Changing a helical minibinder against a HEAT-like repeat protein

The target was the PBS lyase HEAT-like repeat protein from Methanomicrobiales.

Target sequence: MQNTVAALKNKGNAERWKNVIDLEKFGQPAAEFLVQALADEDRWVRYLAADALANIGATNSVDSLIALLRDPEQDVRFAAAAALGKLGDPRAIKDLQEVLRRDNGYVKVAAEEALVMISPRGESTGKGSLSH

Starting binder: MSVEEEYREILREVARARRALVRFFKEFHRAVKEGGVPNADEVLDEASARLDAAIAELDELEEAAEEYYRAVEEELRRR

A model of the two together, with the target as the first chain:
Amino acid sequence: MQNTVAALKNKGNAERWKNVIDLEKFGQPAAEFLVQALADEDRWVRYLAADALANIGATNSVDSLIALLRDPEQDVRFAAAAALGKLGDPRAIKDLQEVLRRDNGYVKVAAEEALVMISPRGESTGKGSLSH
Amino acid sequence: MSVEEEYREILREVARARRALVRFFKEFHRAVKEGGVPNADEVLDEASARLDAAIAELDELEEAAEEYYRAVEEELRRR
Repeated sequence: MQNTVAALKNKGNAERWKNVIDLEKFGQPAAEFLVQALADEDRWVRYLAADALANIGATNSVDSLIALLRDPEQDVRFAAAAALGKLGDPRAIKDLQEVLRRDNGYVKVAAEEALVMISPRGESTGKGSLSH
Repeated sequence: MSVEEEYREILREVARARRALVRFFKEFHRAVKEGGVPNADEVLDEASARLDAAIAELDELEEAAEEYYRAVEEELRRR
């Protein structure tokens, strides 16, 4: 893991975003480094870090991913919305609704889908649901 | 189906394609790294270049679809 983190921080390597893929495999121990990568100058590093945090189930990253919904790159906002939907934490609902008002195109679609993924667990009427 | 709903359907498919491309590349990257493939760096460089090209094509298609949708919407409003 240390070599992967060092390689990711080497700004002279234009392909260092591939190291995020390797970092993901370490699971929760990598979560703090992946959260740091959400602030990277490279949009692909930010994108893949958001995706990685969702894939490892890093629920501690939800607030950082919410902040990423305001990223200047639409690819990164897309990845943040998708990640929040996958993590399923209701804390993201208000901010995803803001994305629906602010964004267009595939980012808006990702926020809509993320809200569906979060909301039906506790919002729908059904026998499997414990609340309404 | 309205023009707006058809456009939204296209956007959903574009979003799925973008995620599928990235997911495929991640799985391929891991398989190559774990498999000890000869010329792994060369294989992964080619795969990443193909991913970048595919994402760029999706961006162009999405921009064209948006331009088309807005032109159709504007024409309908004038009628």

Every structure and binding verdict here came from computation, not experiment.

1. Scored R8→A with R19→A. Predicted verdict: a large loss, so the starting design remained the template. Binder R8 had formed a salt bridge with target E112, despite sitting near the like-charged K108, and binder R19 had rested against target F78. Alanine could offer neither charge nor reach, but the variant could not be placed reliably, so neither change could be singled out.

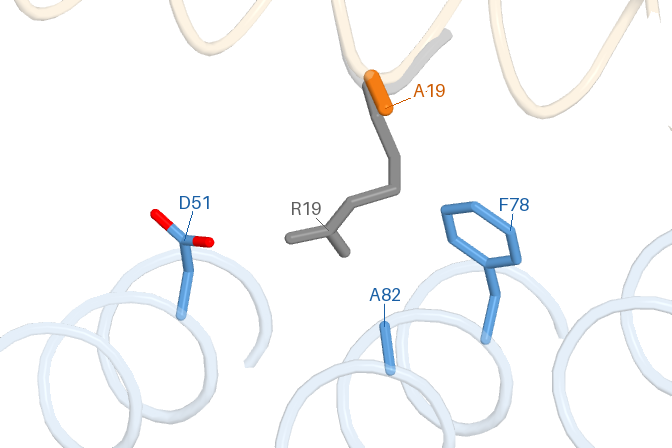
R19→A near target D51, F78 and A82, with the variant laid onto the earlier pose (old side chain gray, new one orange, target residues blue). These views use one predicted model apiece and draw its polar contacts as dashes; the text goes by what most predictions agree on, which may be fewer bonds.

2. Checked L11→A with H29→Y in silico; it looked like a major upgrade and became the template. Binder Y29 kept the histidine's hydrogen bond to target D22 and lay across target W17, K18, I21 and D22, plausibly because its larger ring covered more surface while still presenting a polar tip. Binder A11 stayed against target G105 but let go of V109. The two shared the credit.

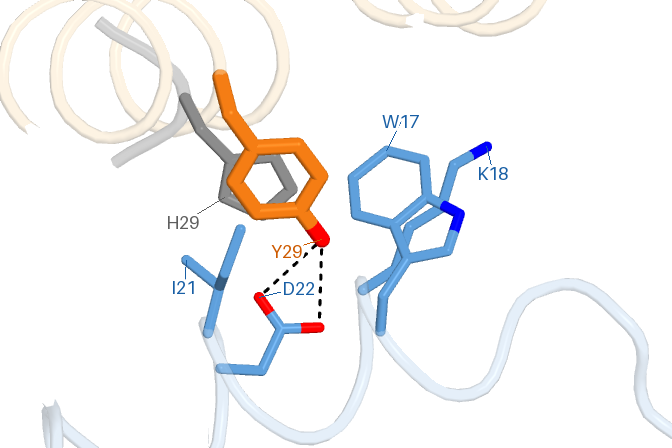
H29→Y beside target W17, K18, I21 and D22.

3. R18→H with R19→K likely left complex formation unaffected, and neither was kept. Binder H18 lost the salt bridge to target D75 and traded a hydrogen bond with target Y106 for one with Y47, while still touching F78 and Y106. Binder K19 preserved the arginine's contact with target F78 and salt bridge to E113. Both looked like workable stand-ins.

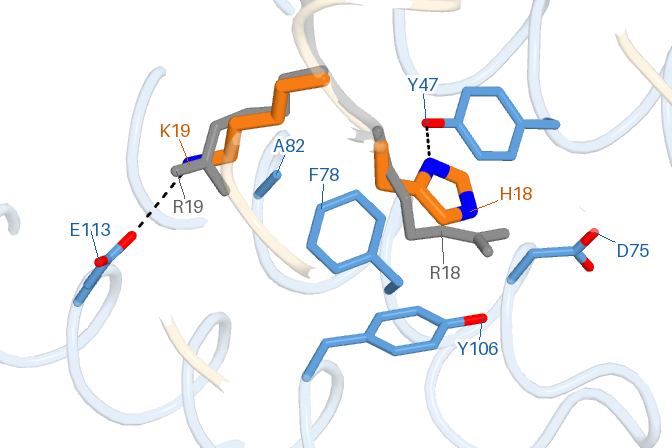
R18→H and R19→K among target Y47, D75, F78, Y106 and E113.

4. Scored R19→H, Y29→L and S48→F. Predicted verdict: a loss, so the template stood. Binder L29, with no hydroxyl, gave up target K18 and D22, keeping only W17 and I21. Binder H19 dropped the salt bridge to target E113. Binder F48 added target W44 to its W17 contact, but that extra greasy surface apparently did not make up for the lost polar contacts.

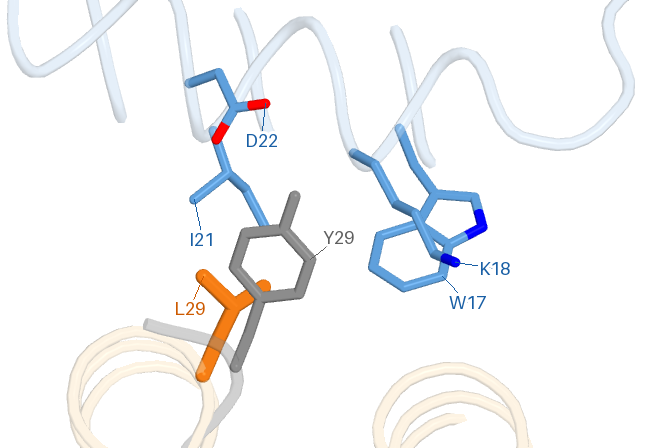
Y29→L beside target W17, K18, I21 and D22.

5. Checked A11→L with F25→Y in silico; it looked like a downgrade and was dropped. Binder L11 regained target V109, and binder Y25 touched target I21 as well as W17. Elsewhere, though, binder V14 lost target Y106 and binder Y29 lost target W17. The larger side chains may have displaced their neighbors.

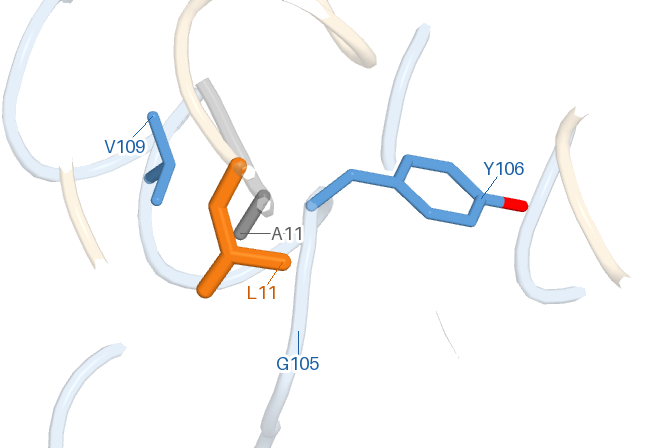
A11→L near target G105, Y106 and V109.

6. E34→W likely disfavored complex formation and was not kept. Binder E34, at the end of helix 1, had made a salt bridge with target K25, which the tryptophan only grazed. An acid probably suited that lysine better than a bulky neutral ring.

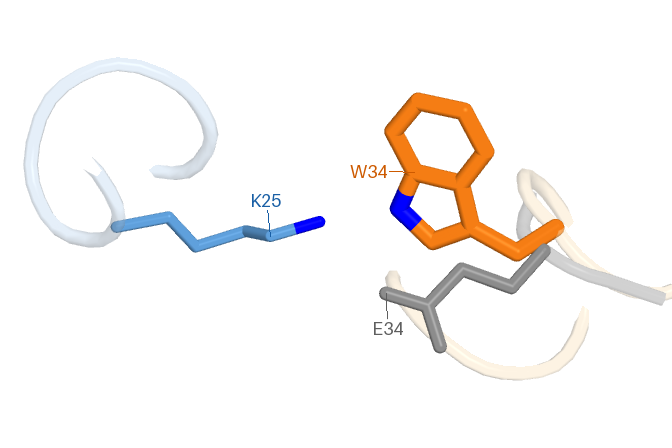
E34→W beside target K25.

7. Scored V14→L with V37→P. Predicted verdict: a loss, leaving the template unchanged. Binder V14 had leaned on target Y106, whereas the longer leucine found no lasting partner, suggesting that shape mattered more than size. Binder position 37, in the loop, stayed off the target either way, though proline could have altered the turn.

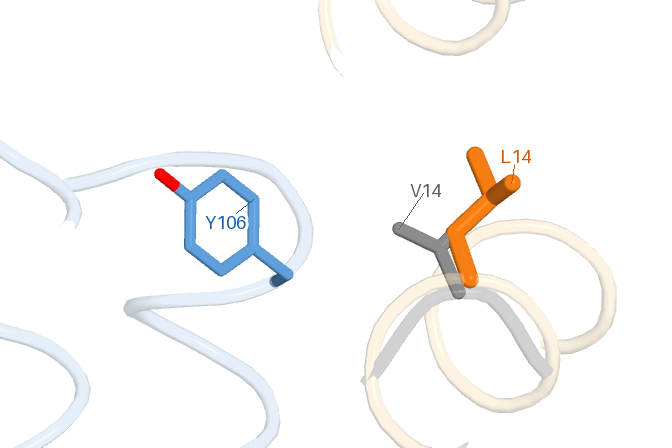
V14→L near target Y106.

8. Checked L44→I in silico; it looked like an upgrade and became the template. Binder L44, in helix 2, had made no consistent contact, and isoleucine merely brushed target W17 and K18, while binder Y29 lost its contact with W17. The contacts did not explain this gain.

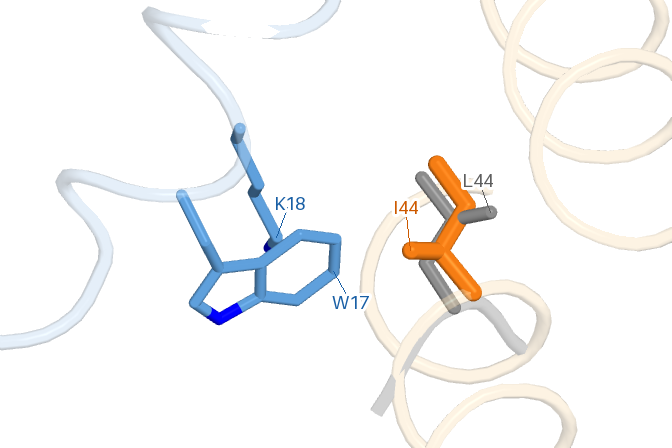
L44→I near target W17 and K18.

9. A11→Y, A15→W and V22→F together likely disfavored complex formation strongly, and all were discarded. Binder Y11 added target Y106, binder W15 left Y106 and reached target A110 and E113, and binder F22 touched the same target W44 and Y47 as valine had. Meanwhile binder R19 lost its salt bridge to target E113, and binder E62 its hydrogen bond to the target Y106 backbone. Three new rings probably crowded a close-fitting surface.

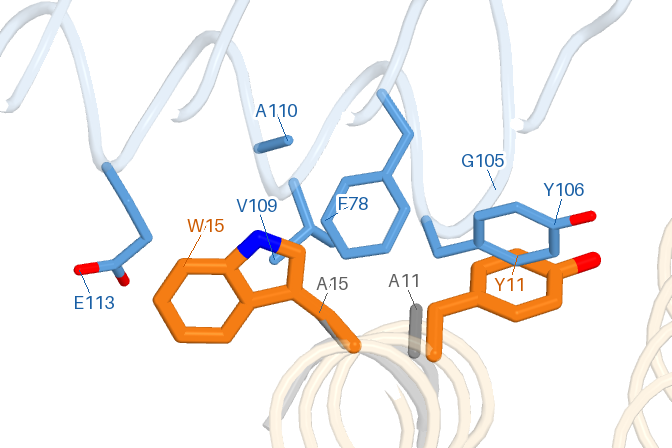
A15→W and A11→Y among target F78, G105, Y106, V109, A110 and E113.

10. Scored R30→Q, D52→V and E62→Q. Predicted verdict: neutral, so the template stayed. Binder Q30 lost the salt bridge to target E24 but also removed a positive charge near target K25, effects that may have cancelled. Binder V52 sat more firmly against target W44. Binder Q62 kept the hydrogen bond to the target Y106 backbone, which evidently needed no negative charge.

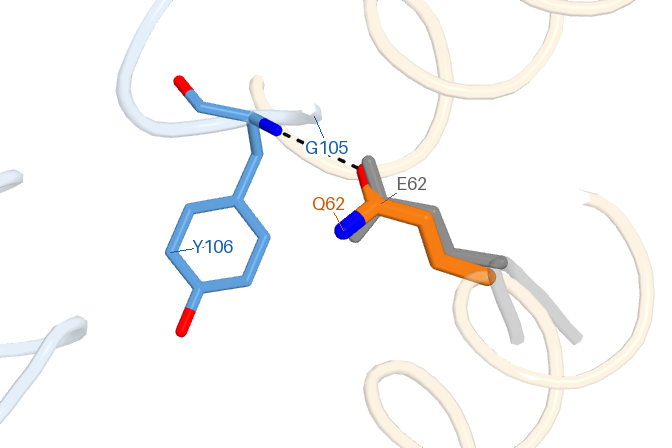
E62→Q beside target G105 and Y106.

11. Checked R30→F with K33→R in silico; it looked like a wash and was not adopted. Binder F30 still lay against target I21 and K25, shedding both the attraction to E24 and the repulsion from K25. Binder R33 bridged to target D22 just as lysine had. Position 30 again seemed forgiving.

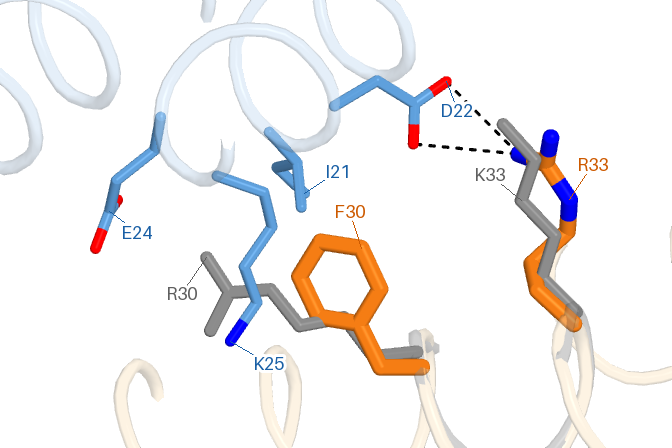
R30→F and K33→R near target I21, D22, E24 and K25.

12. R18→W likely disfavored complex formation, and arginine stayed. Binder R18 had touched target F78 and hydrogen-bonded to Y106. The tryptophan spread over target W44, Y47, D75 and F78 but abandoned Y106, and binder V22 lost target W44. Since the tolerated histidine in round 3 had stayed against Y106, leaving that ring may have been the cost.

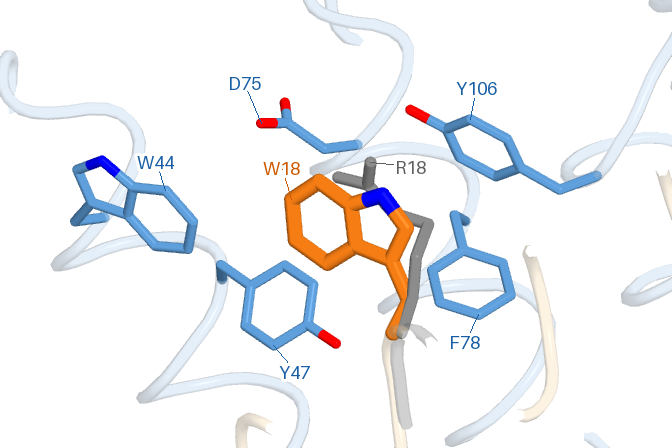
R18→W among target W44, Y47, D75, F78 and Y106.

13. Scored R8→E, A15→L and F25→Y. Predicted verdict: a large loss, so none was kept. Binder E8 removed the repulsion from target K108 but only skimmed it and V109. Binder Y25 again added target I21. Binder L15 swapped target Y106 for A110, while binder V14, R18 and E62 lost target Y106, F78 and G105, respectively. As in round 9, bulk at 15 may have wedged the surfaces apart.

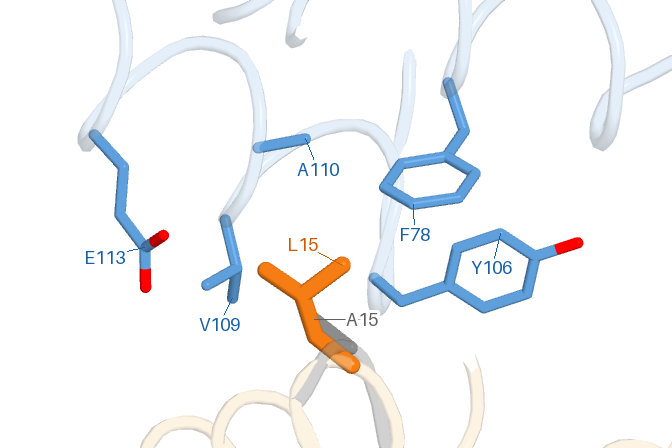
A15→L among target F78, Y106, V109, A110 and E113.

14. Checked R12→I with R19→H in silico; it looked like a wash, and the template stood. The binder shifted, with its I12 meeting target G105 and Y106 instead of V109. Binder H19 gave up target E113, hydrogen-bonded to D75 and nestled among W44, Y47, F78 and Y106. Binder A11 and V14 lost their target contacts, so the new pose seemed an even trade.

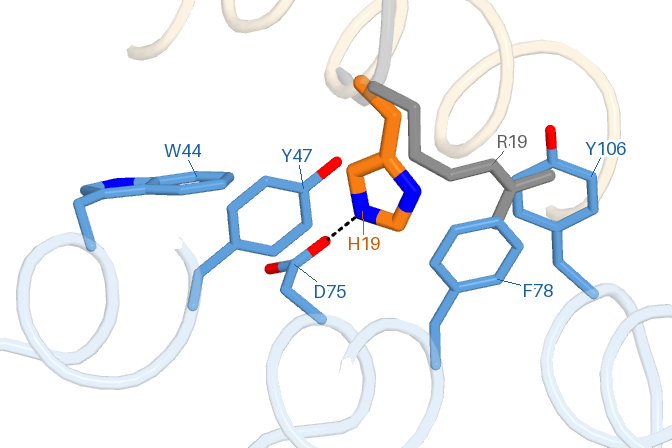
R19→H among target W44, Y47, D75, F78 and Y106, with the old binder laid onto the new pose.

15. K33→R, D52→E and E62→D together likely favored complex formation, and this variant became the template. Each kept its partners: binder R33 bridged to target D22, binder E52 grazed target W44, and binder D62 touched target G105 and hydrogen-bonded to the Y106 backbone. The additions came elsewhere, with binder D59 meeting target Y106, and binder E66 and Y29 hydrogen-bonding to target N104 and the K18 backbone, respectively. The shorter aspartate may have let helix 2 settle closer, but no variant isolated it.

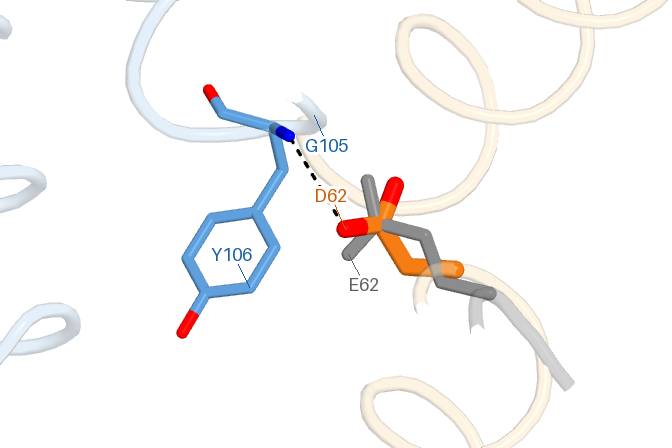
E62→D beside target G105 and Y106.

16. Scored Y7→L, Y29→N and D62→E. Predicted verdict: a large loss, and the template held. Binder L7 could not replace tyrosine's hydrogen bond to the target G105 backbone. The small binder N29 retained only target I21, losing its bonds to K18 and D22. Binder E62 kept its backbone hydrogen bond, but binder E66 came away from target N104. Both ends of the interface seemed to loosen at once.

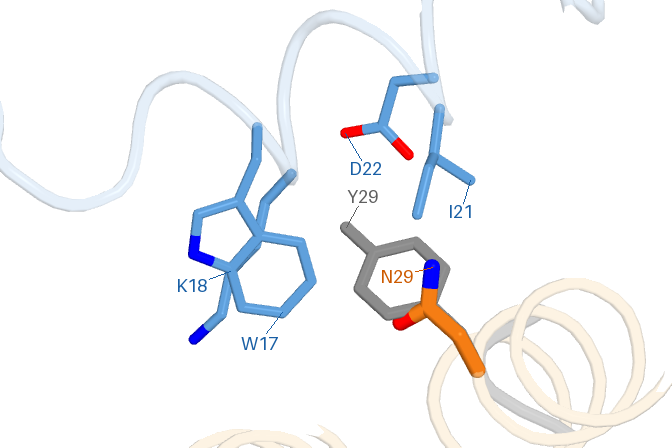
Y29→N beside target W17, K18, I21 and D22.

17. Checked I44→M, S48→Q and D62→W in silico; it looked like a major downgrade and was discarded. Binder M44 and Q48 both engaged target W17, the glutamine through a new hydrogen bond. But binder W62 lost target Y106 and its backbone hydrogen bond, binder Y7 and Y29 lost their bonds to the target backbone, and binder D45 lost its salt bridge to target K18. Those polar losses probably outweighed the additions.

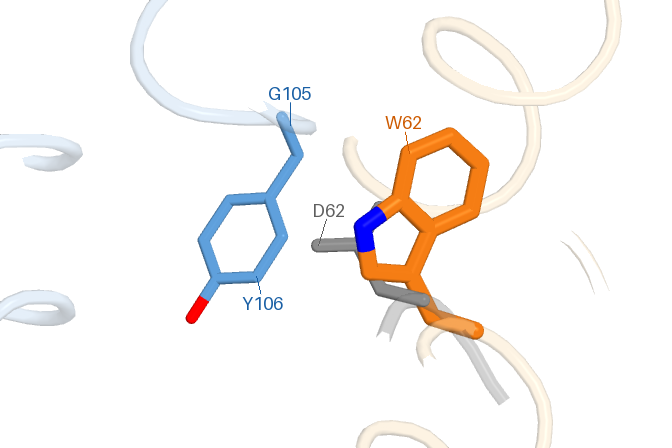
D62→W beside target G105 and Y106.

18. S48→G with E73→V likely left complex formation unaffected, and neither was kept. Glycine removed the binder serine's contact with target W17, which apparently contributed little. Binder position 73, late in helix 2, stayed clear of the target with either side chain.

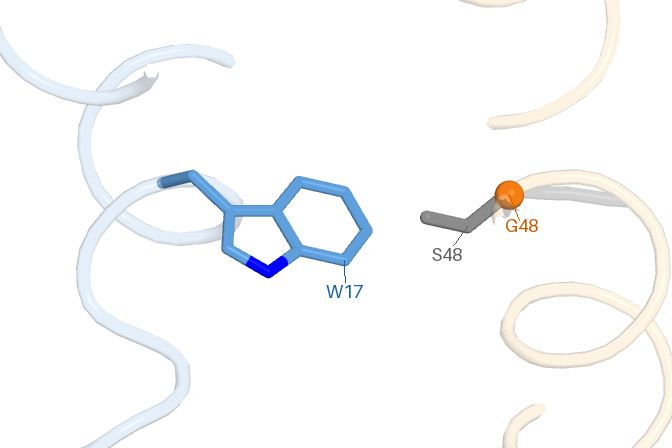
S48→G near target W17.

The best design came from round 15 and carried L11→A, H29→Y, K33→R, L44→I, D52→E and E62→D. It was predicted to bind far better than the start, with a confidently modelled interface.

Final binder: MSVEEEYREIAREVARARRALVRFFKEFYRAVREGGVPNADEVIDEASARLEAAIAELDELDEAAEEYYRAVEEELRRR

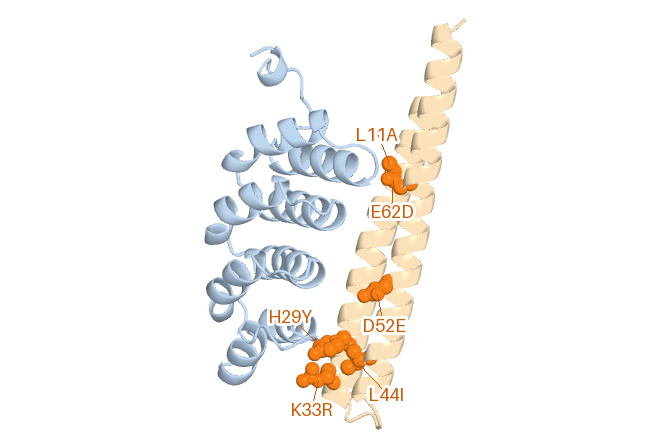
The final complex, with the target pale blue, the binder pale orange and the side chains that differ from the start as orange spheres.

The predictions favored a binder with two anchoring regions. At one end, binder Y29 covered target W17, K18, I21 and D22 and supplied hydrogen bonds, supported by binder F25 against target W17 and by isoleucine at binder 44. At the other, target N104, G105, Y106 and V109 appeared to want a close fit, with alanines at binder 11 and 15, valine at 14, and hydrogen bonds from binder Y7, D62 and E66. Between them, arginines at binder 18 and 19 lay against target F78, though a histidine and lysine pair did about as well.

Around the rim, the favored design paired binder R8, R19, K26 and R33 with the target's acids, and binder D45 with target K18. Binder position 30 seemed tolerant, and the serine at 48 dispensable. The predictions argued against tryptophan at binder 18 or 34 and, less certainly because the changes came in groups, against bulk at 11, 14, 15 or 62, tyrosine at 25, or shrinking Y29. Extra hydrophobic contact did not pay in these models when it came at the expense of the polar anchors.